Scientist: The target is an HMA domain-containing protein from Desulfovibrionaceae.
Target sequence: MKTIEVGGMHCGNCANSVTKTLSAVPGLSNVSVDLAKGLATFEGDAPEDVIKAAIDAIGFVPGAIK
Starting antibody, heavy and light variable chains, each numbered straight through from its first residue: VH: QVQLVQSGAEVKKPGSSVKVSCKASGGTPKGYITSWVRQAPGQGLEWMGWINPDSGNTNYAQKFQGRVIITADESSNTAYMELNSLKSEDTAVYYCAKIVFEFIEEGGTIRPEINMIWGQGTMVTVSS VL: DIVLTQTPLSLPVSLGDQASISCRSSQSLLDSSGDNRLHWYLQKPGQSPKLLIYKASTRQSGVPDRFSGSGSGTDFTLKISRVEAEDLGVYFCSQDLQRLKITFGAGTKLELK

Co-folded model of the target and the binder:
Amino acid sequence: MKTIEVGGMHCGNCANSVTKTLSAVPGLSNVSVDLAKGLATFEGDAPEDVIKAAIDAIGFVPGAIK
Amino acid sequence: QVQLVQSGAEVKKPGSSVKVSCKASGGTPKGYITSWVRQAPGQGLEWMGWINPDSGNTNYAQKFQGRVIITADESSNTAYMELNSLKSEDTAVYYCAKIVFEFIEEGGTIRPEINMIWGQGTMVTVSS
Amino acid sequence: DIVLTQTPLSLPVSLGDQASISCRSSQSLLDSSGDNRLHWYLQKPGQSPKLLIYKASTRQSGVPDRFSGSGSGTDFTLKISRVEAEDLGVYFCSQDLQRLKITFGAGTKLELK
């Protein structure tokens, strides 16, 4: 299980958009979003630059992956 | 290939409004942000705002806050920009632009490829 | 607002010359991921802008390797190693740090002497 910080999420539709986008990244699964904390969690593996680019492409600010 | 096709040129009087459309075709839009940028004759580029069509989130440049409304209709893959209270200085070409993101396989892994595609532009002329 | 200052505003060249265009930002464009949020576009006469280089140094697919971008923080450079006729037009730098306020430089016109 890994987490990524996601800036700019202000509503429930934001959480859905991030979930949909990260779920489409090859190698990732079980994506969930904690809107209050500004975090997305996921299982699996993909290059960090792919994960960050996907979030960037939908208008949010990708942060640290832990 | 994703293409952006904008609505046709418009001539408007001061004080009126204009609504420009931007239809995406030939690809799978995945909620990628769509920006609106204008260019007055002989001038540079000026960002107006963007929308995430999946979430409905918008972000407007301060200069246009209160005058611009950006919307999207996901069922028709169309974004709209409405600019109200038009003045002669709003005479410009208005462009929509959309981020395209893809996964590229390379050496047993993947990398991101980012592009930005632009519509053909819509000339809006504001004159008495 | 983040101000981008391009120099020169006009760059007359002969075909085959090396060209260099500077973009300076009023504040650092380095984001929390370590990426420089500075992008380069080319607009040919009568055409829409086209992305050349994103995040300071990454060439867009299909952009010739005679184009290169460099720099970090506040100072960025676009170089063309050998100018060809299709390279003529206006070059803009752009920043989108944190997606809050997007700005453009005033442009550099690359034109024949």
Every structure and every outcome we discuss is computed: the effects are scores a structure prediction model gives the interface, and no experiment has confirmed them. First, heavy F103P, in the CDR-H3 loop. What happens when that aromatic ring becomes a proline?

Colleague: The variant underperforms the parent sequence in silico by a large margin. In the parent sequence, heavy Phe103 lies against Val25, Pro26 and Val50 of the target, a greasy patch. With Pro103 the model no longer settles on a reliable placement for the antibody, so there are no new contacts to read. A likely reason is size: proline is much smaller than phenylalanine and covers less of that patch.

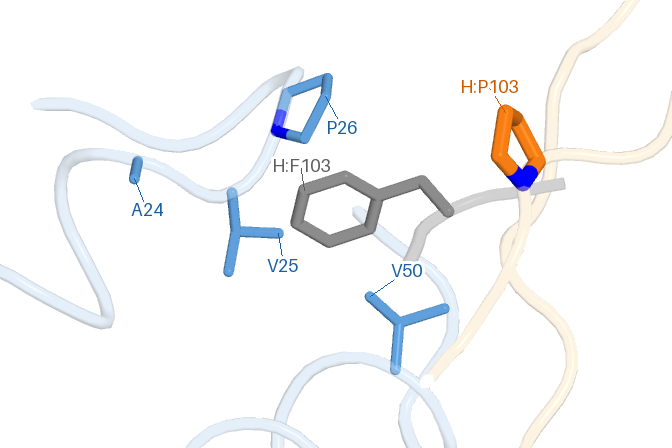
Heavy F103P, with the old side chain in gray, the new one in orange, and target residues Ala24, Val25, Pro26 and Val50 in blue. Each close-up shows one of several predicted models, with close polar atoms joined by dashes; a bond that most other predictions lack is treated as absent in the text.

Scientist: Next, heavy D54S in CDR-H2, which replaces an acidic side chain with a small, neutral, polar one.

Colleague: In silico, this one also falls far short of the parent sequence. Heavy Asp54 hydrogen-bonds to the target's Ser17 and forms a salt bridge with its Lys20. Once serine is there, the predicted complex loses its dependable arrangement. Serine can still hydrogen-bond, but it has no charge to offer Lys20, which probably accounts for much of the loss.

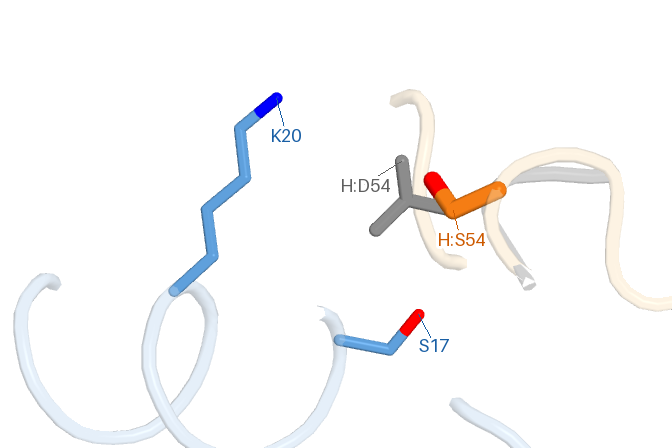
Heavy D54S, shown with target residues Ser17 and Lys20.

Scientist: Then heavy I33F, in CDR-H1. Both side chains are hydrophobic, but phenylalanine is bulkier.

Colleague: It underperforms by a wide margin in silico. Heavy Ile33 touches the target's Ile58 and Gly59, and its backbone hydrogen-bonds to the backbone of Ala57. The model finds no trustworthy pose for the Phe33 variant. The larger ring may simply not fit where isoleucine sits, though without a pose that stays a guess.

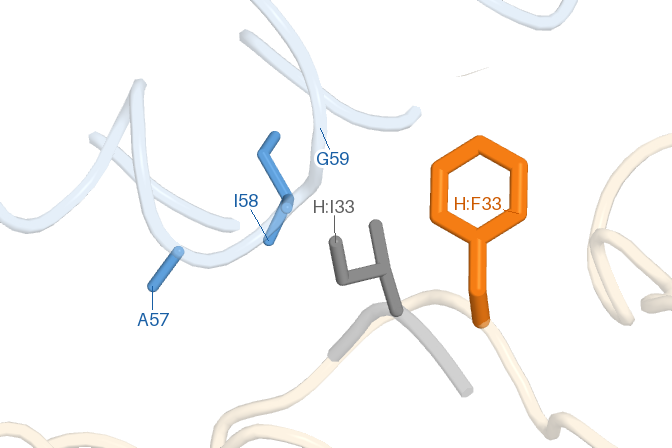
Heavy I33F, shown with target residues Ala57, Ile58 and Gly59.

Scientist: Heavy P112E is at the far end of CDR-H3 and puts a negative charge in place of proline.

Colleague: Predicted performance drops heavily against the parent sequence. Heavy Pro112 rests on the target's Asp49, Val50 and Ala53, and the model cannot place the Glu112 variant with any confidence. The new charge is a plausible culprit, since it would sit among nonpolar side chains and close to Asp49, which is itself negative.

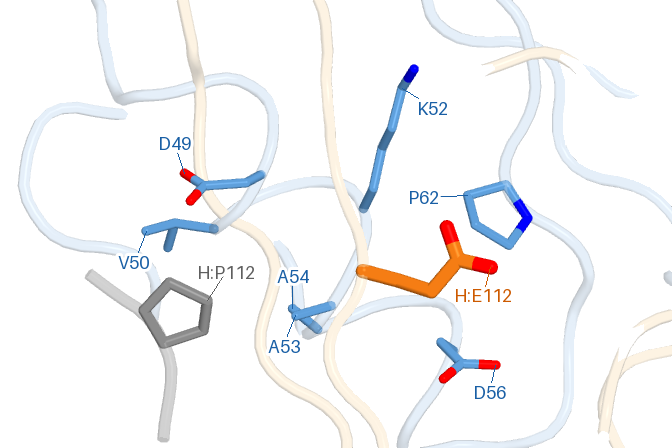
Heavy P112E, with the variant laid onto the earlier design's pose and target residues Asp49, Val50, Lys52, Ala53, Ala54, Asp56 and Pro62 shown.

Scientist: What about heavy G31K in CDR-H1? That goes from no side chain at all to a long, positively charged one.

Colleague: Another large in silico loss. Heavy Gly31 has only a glancing contact with the target's Ile58, so little direct contact was at stake. Even so, the modelled complex becomes unreliable with Lys31. The likely trouble is what lysine brings, length and charge at a spot where the parent sequence has neither.

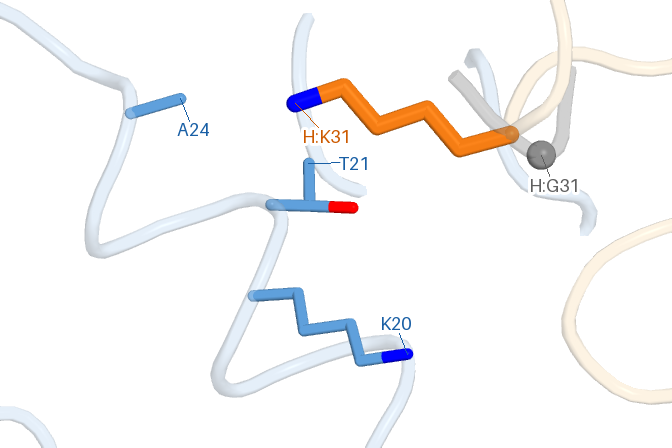
Heavy G31K, shown with target residues Lys20, Thr21 and Ala24.

Scientist: Heavy T109I is back in CDR-H3 and swaps a small polar side chain for a hydrophobic one of similar shape.

Colleague: The variant underperforms plainly in silico, though less severely than the ones before it. Heavy Thr109 only grazes the target's Pro47, and the model gives no dependable position for Ile109. The contacts don't explain the drop, because so little was there to lose.

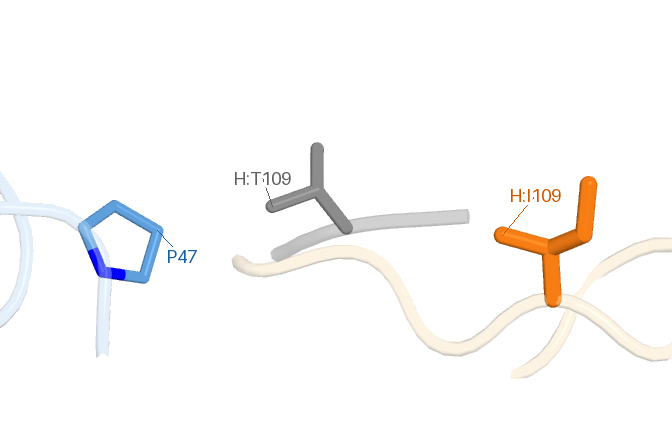
Heavy T109I, with the variant laid onto the earlier design's pose and target residue Pro47 shown.

Scientist: Two positions along is heavy R111G, which strips off a long, charged side chain.

Colleague: It scores plainly below the parent sequence in silico. This time the model does give a readable pose. Heavy Arg111 makes slight contact with the target's Val50, and so does Gly111. The visible change is next door, where heavy Ile110 gives up its own contact with Val50. Glycine makes a loop more flexible, so the neighbor may be held less firmly.

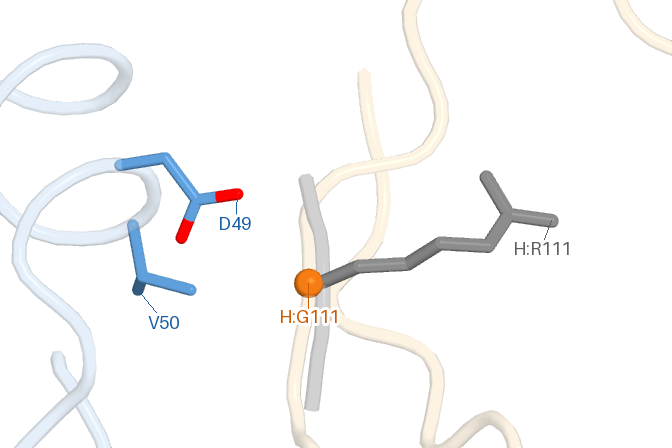
Heavy R111G, shown with target residues Asp49 and Val50.

Scientist: Heavy N57M, in CDR-H2, trades a polar amide for a long, flexible, hydrophobic side chain.

Colleague: That variant outperforms the parent sequence in silico, by a clear step, and becomes the new parent. Heavy Asn57 had only light contact with the target's Gly8, Cys11 is not among its contacts, and Cys14 and Phe60 were barely reached. Met57 sits firmly against Cys11 and Phe60. Both are largely nonpolar, so a hydrophobic side chain is probably the better match.

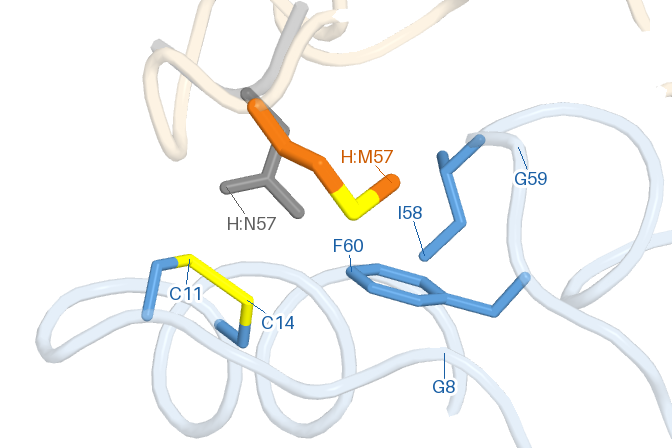
Heavy N57M, shown with target residues Gly8, Cys11, Cys14, Ile58, Gly59 and Phe60.

Scientist: With N57M in place, heavy P112I returns to the end of CDR-H3, this time with a branched hydrophobic side chain.

Colleague: It outperforms the parent sequence in silico by a large margin, so it is carried forward too. Heavy Pro112 touched Asp49, Val50 and Ala53; Ile112 sits on Ala53 and Ala54 instead. Around it, heavy Phe101 gains Thr21 and Ile58, and heavy Phe103 gains Ala54. There is a price: heavy Tyr32 lets go of Ala57 and Ile58, and heavy Ile33 loses its backbone bond to Ala57. The gain may come from isoleucine suiting the alanine surface while the two phenylalanines find more to touch.

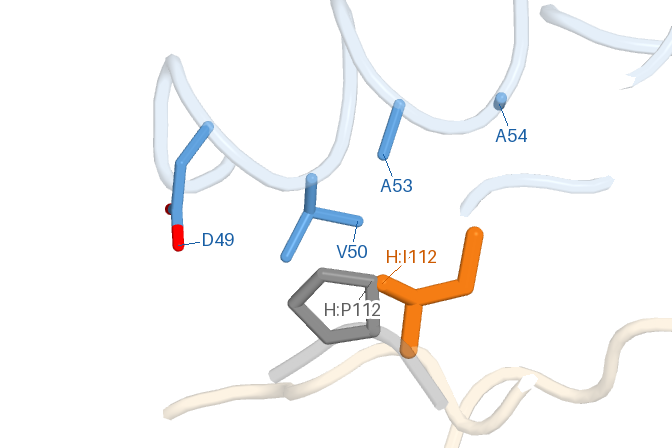
Heavy P112I, shown with target residues Asp49, Val50, Ala53 and Ala54.

Scientist: On that new parent, heavy R111K keeps the positive charge but changes the group that carries it.

Colleague: It plainly underperforms in silico. Lys111 brushes Val50 just as Arg111 did, yet heavy Ile110 again loses its contact with Val50, and heavy Glu105 loses Pro26. Keeping the charge is evidently not enough in the model. Why arginine does better is not clear from its own slight contact.

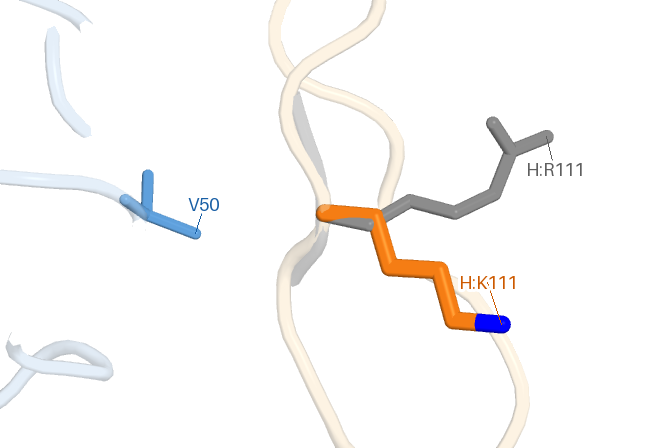
Heavy R111K, shown with target residue Val50.

Scientist: Heavy F103M goes back to the first position we discussed, with a long, flexible side chain rather than proline.

Colleague: Far behind the parent sequence in silico. Heavy Phe103 now covers Ala24, Val25, Pro26, Val50 and Ala54, and Met103 keeps only Val25, Pro26 and Val50. Elsewhere, heavy Phe101 loses Thr21 and Ile58, and heavy Ser55 loses Cys14. Heavy Tyr32 and Ile33 recover their contacts with the Ala57 region, but that doesn't make up the difference. Methionine is hydrophobic too, so what seems to be missing is the broad aromatic ring.

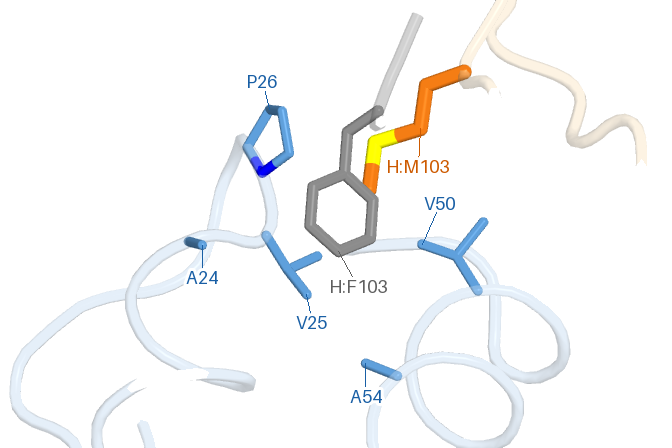
Heavy F103M, shown with target residues Ala24, Val25, Pro26, Val50 and Ala54.

Scientist: Heavy I110L, also in CDR-H3, is a subtle one: the same atoms, branched at a different point.

Colleague: It performs level with the parent sequence in silico, so the parent stays. Ile110 and Leu110 both rest on the target's Pro26, Pro47 and Val50. Equal size and equal hydrophobic character would explain the tie.

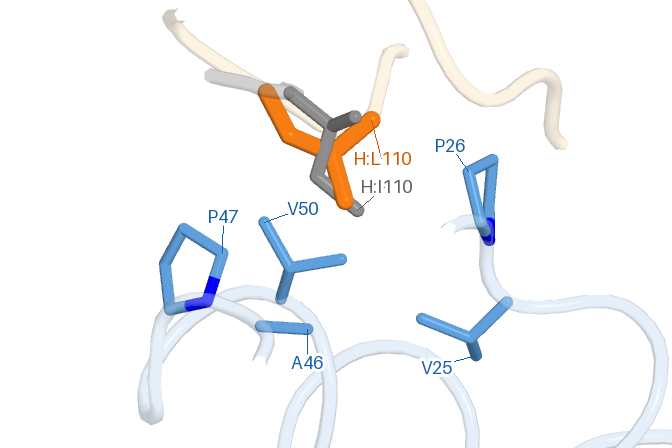
Heavy I110L, shown with target residues Val25, Pro26, Ala46, Pro47 and Val50.

Scientist: Heavy I33M revisits CDR-H1 with a longer, unbranched hydrophobic side chain.

Colleague: A large predicted loss. Ile33 touches Ile58, and Met33 touches both Ile58 and Gly59, so the position itself gains a contact. The damage appears around it: heavy Trp50 loses Gly59, heavy Ser55 loses Cys14, and light Arg99 loses Val61. Methionine's extra length may push its surroundings out of place, which would also fit the poor showing of phenylalanine here.

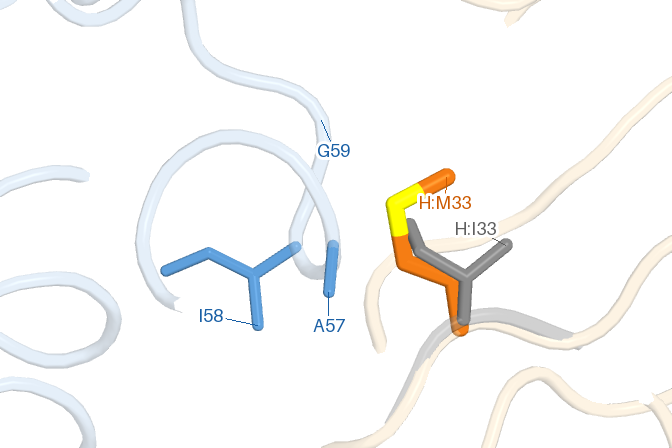
Heavy I33M, shown with target residues Ala57, Ile58 and Gly59.

Scientist: And heavy D54Y, in CDR-H2, with a large aromatic side chain where serine was tried earlier?

Colleague: It underperforms severely in silico. In the current parent sequence, the backbone of heavy Asp54 hydrogen-bonds to the target's Asn16, while the residue also touches Ser17 and Lys20 and keeps its salt bridge with Lys20. With Tyr54 the model loses any firm placement. Tyrosine, like serine, lacks the negative charge that pairs with Lys20.

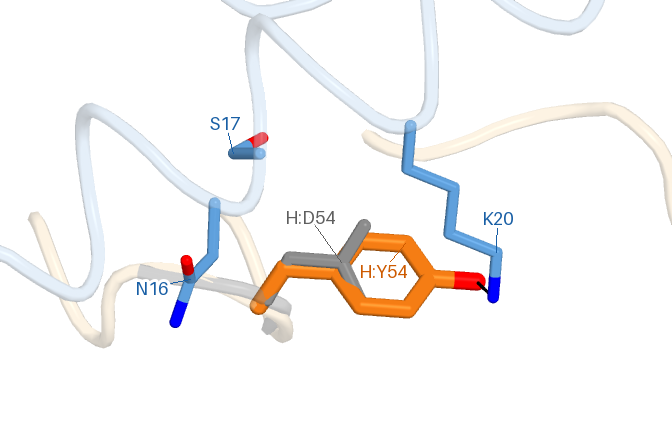
Heavy D54Y, shown with target residues Asn16, Ser17 and Lys20.

Scientist: Heavy F101Y, in CDR-H3, keeps the ring and adds only a hydroxyl group.

Colleague: The variant is plainly weaker than the parent sequence in silico. Phe101 lies on Thr21, Ala57 and Ile58, whereas Tyr101 shifts to Ala53 and Ala57. Heavy Phe103 loses Ala54, heavy Ser55 loses Cys14, and heavy Glu105 loses Pro26. Some contacts are gained, including light Leu100 with Asp56. The added polar group may be unwelcome on a mostly nonpolar surface.

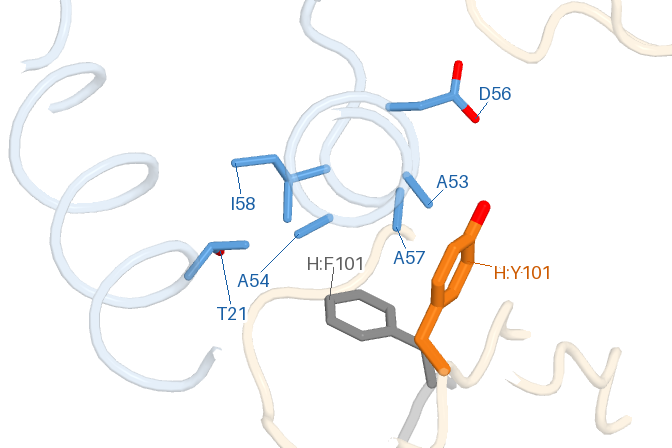
Heavy F101Y, shown with target residues Thr21, Ala53, Ala54, Asp56, Ala57 and Ile58.

Scientist: Heavy F103I brings a third replacement to that position, now a branched hydrophobic one.

Colleague: Once more the prediction is much worse. Ile103 keeps Val25, Pro26 and Val50 but gives up Ala24 and Ala54. Heavy Asn52 also loses its hydrogen bond to Ser17, and heavy Phe101 moves off Thr21 onto Ala53 and Ala54. As with proline and methionine, the replacement has no aromatic ring to spread over the patch.

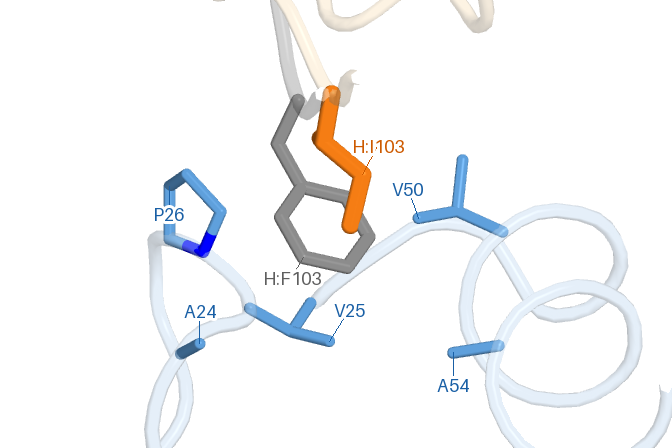
Heavy F103I, shown with target residues Ala24, Val25, Pro26, Val50 and Ala54.

Scientist: Heavy S55A, in CDR-H2, removes just a hydroxyl group.

Colleague: It clearly outperforms the parent sequence in silico and replaces it. Heavy Ser55 rested on the target's Asn13 and Cys14. Ala55 touches more residues, namely Cys11, Asn13, Cys14, Ser17 and Phe60, but each only lightly. Those contacts don't obviously explain the gain; perhaps a small nonpolar side chain is easier to bury here than a polar one.

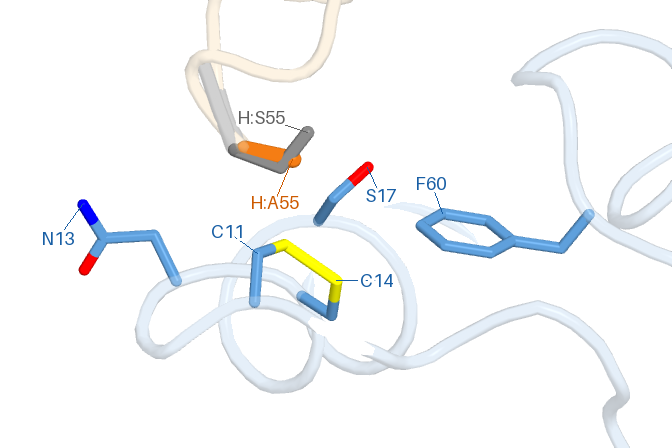
Heavy S55A, shown with target residues Cys11, Asn13, Cys14, Ser17 and Phe60.

Scientist: Does heavy I110L behave any differently on this updated parent sequence?

Colleague: No, the two are again on a par in silico, and the parent sequence is kept. Leu110 meets the same Pro26, Pro47 and Val50 as Ile110, consistent with two side chains of equal size and similar character.

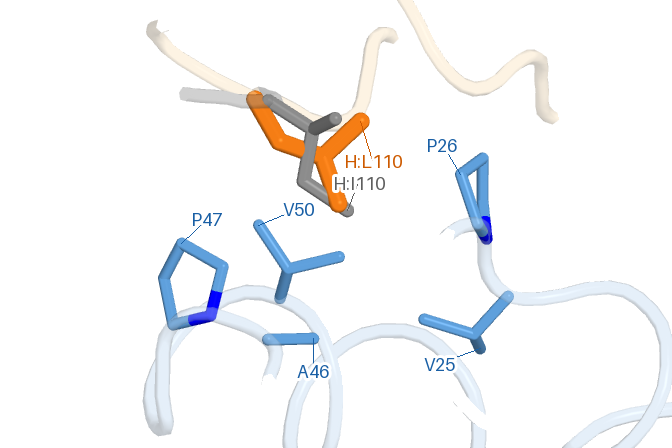
Heavy I110L on the updated parent sequence, shown with target residues Val25, Pro26, Ala46, Pro47 and Val50.

Scientist: Which sequence comes out best overall, then?

Colleague: The one carrying heavy N57M + P112I + S55A, with the light chain untouched. It outperforms the starting design by a large margin in silico, and the model is confident in its interface.
Best design, heavy and light variable chains: VH: QVQLVQSGAEVKKPGSSVKVSCKASGGTPKGYITSWVRQAPGQGLEWMGWINPDAGMTNYAQKFQGRVIITADESSNTAYMELNSLKSEDTAVYYCAKIVFEFIEEGGTIRIEINMIWGQGTMVTVSS VL: DIVLTQTPLSLPVSLGDQASISCRSSQSLLDSSGDNRLHWYLQKPGQSPKLLIYKASTRQSGVPDRFSGSGSGTDFTLKISRVEAEDLGVYFCSQDLQRLKITFGAGTKLELK

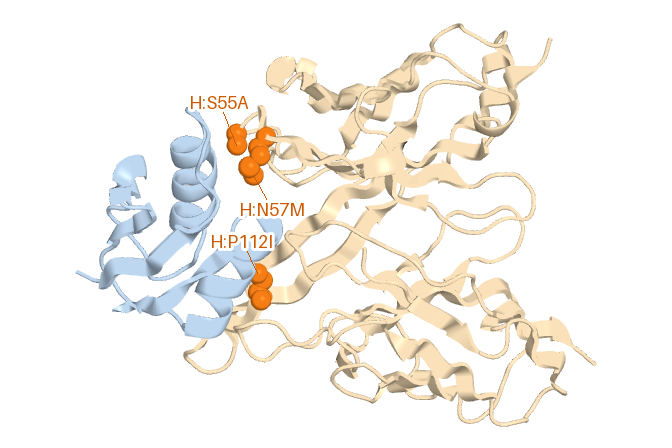
The whole final complex, with the target in pale blue, the binder in pale orange, and the side chains that differ from the start as orange spheres.

Scientist: So what does this target want from a binder?

Colleague: The predictions favor a hydrophobic CDR-H3 set against the target's alanines, Val25, Pro26 and Val50. Heavy position 103 needs a phenylalanine: proline, methionine and isoleucine all fall far behind. Position 101 also prefers phenylalanine, even over tyrosine. Position 112 favors isoleucine over proline and tolerates glutamate very badly, while position 110 accepts isoleucine or leucine equally.

In CDR-H2, position 54 calls for aspartate facing the target's Lys20, since neither serine nor tyrosine replaces it. Methionine at 57 suits Cys11 and Phe60, and alanine at 55 is favored over serine, though the reason there is less certain. In CDR-H1, keep isoleucine at 33, because both larger phenylalanine and longer methionine are costly, and avoid lysine at 31.

Two preferences remain unexplained by contacts: threonine over isoleucine at 109, and arginine over glycine or lysine at 111. In the light chain, Arg37 forms a salt bridge with the target's Asp56, and Arg99 reaches Gly59 and Val61. Both look worth keeping, but no swap tests them.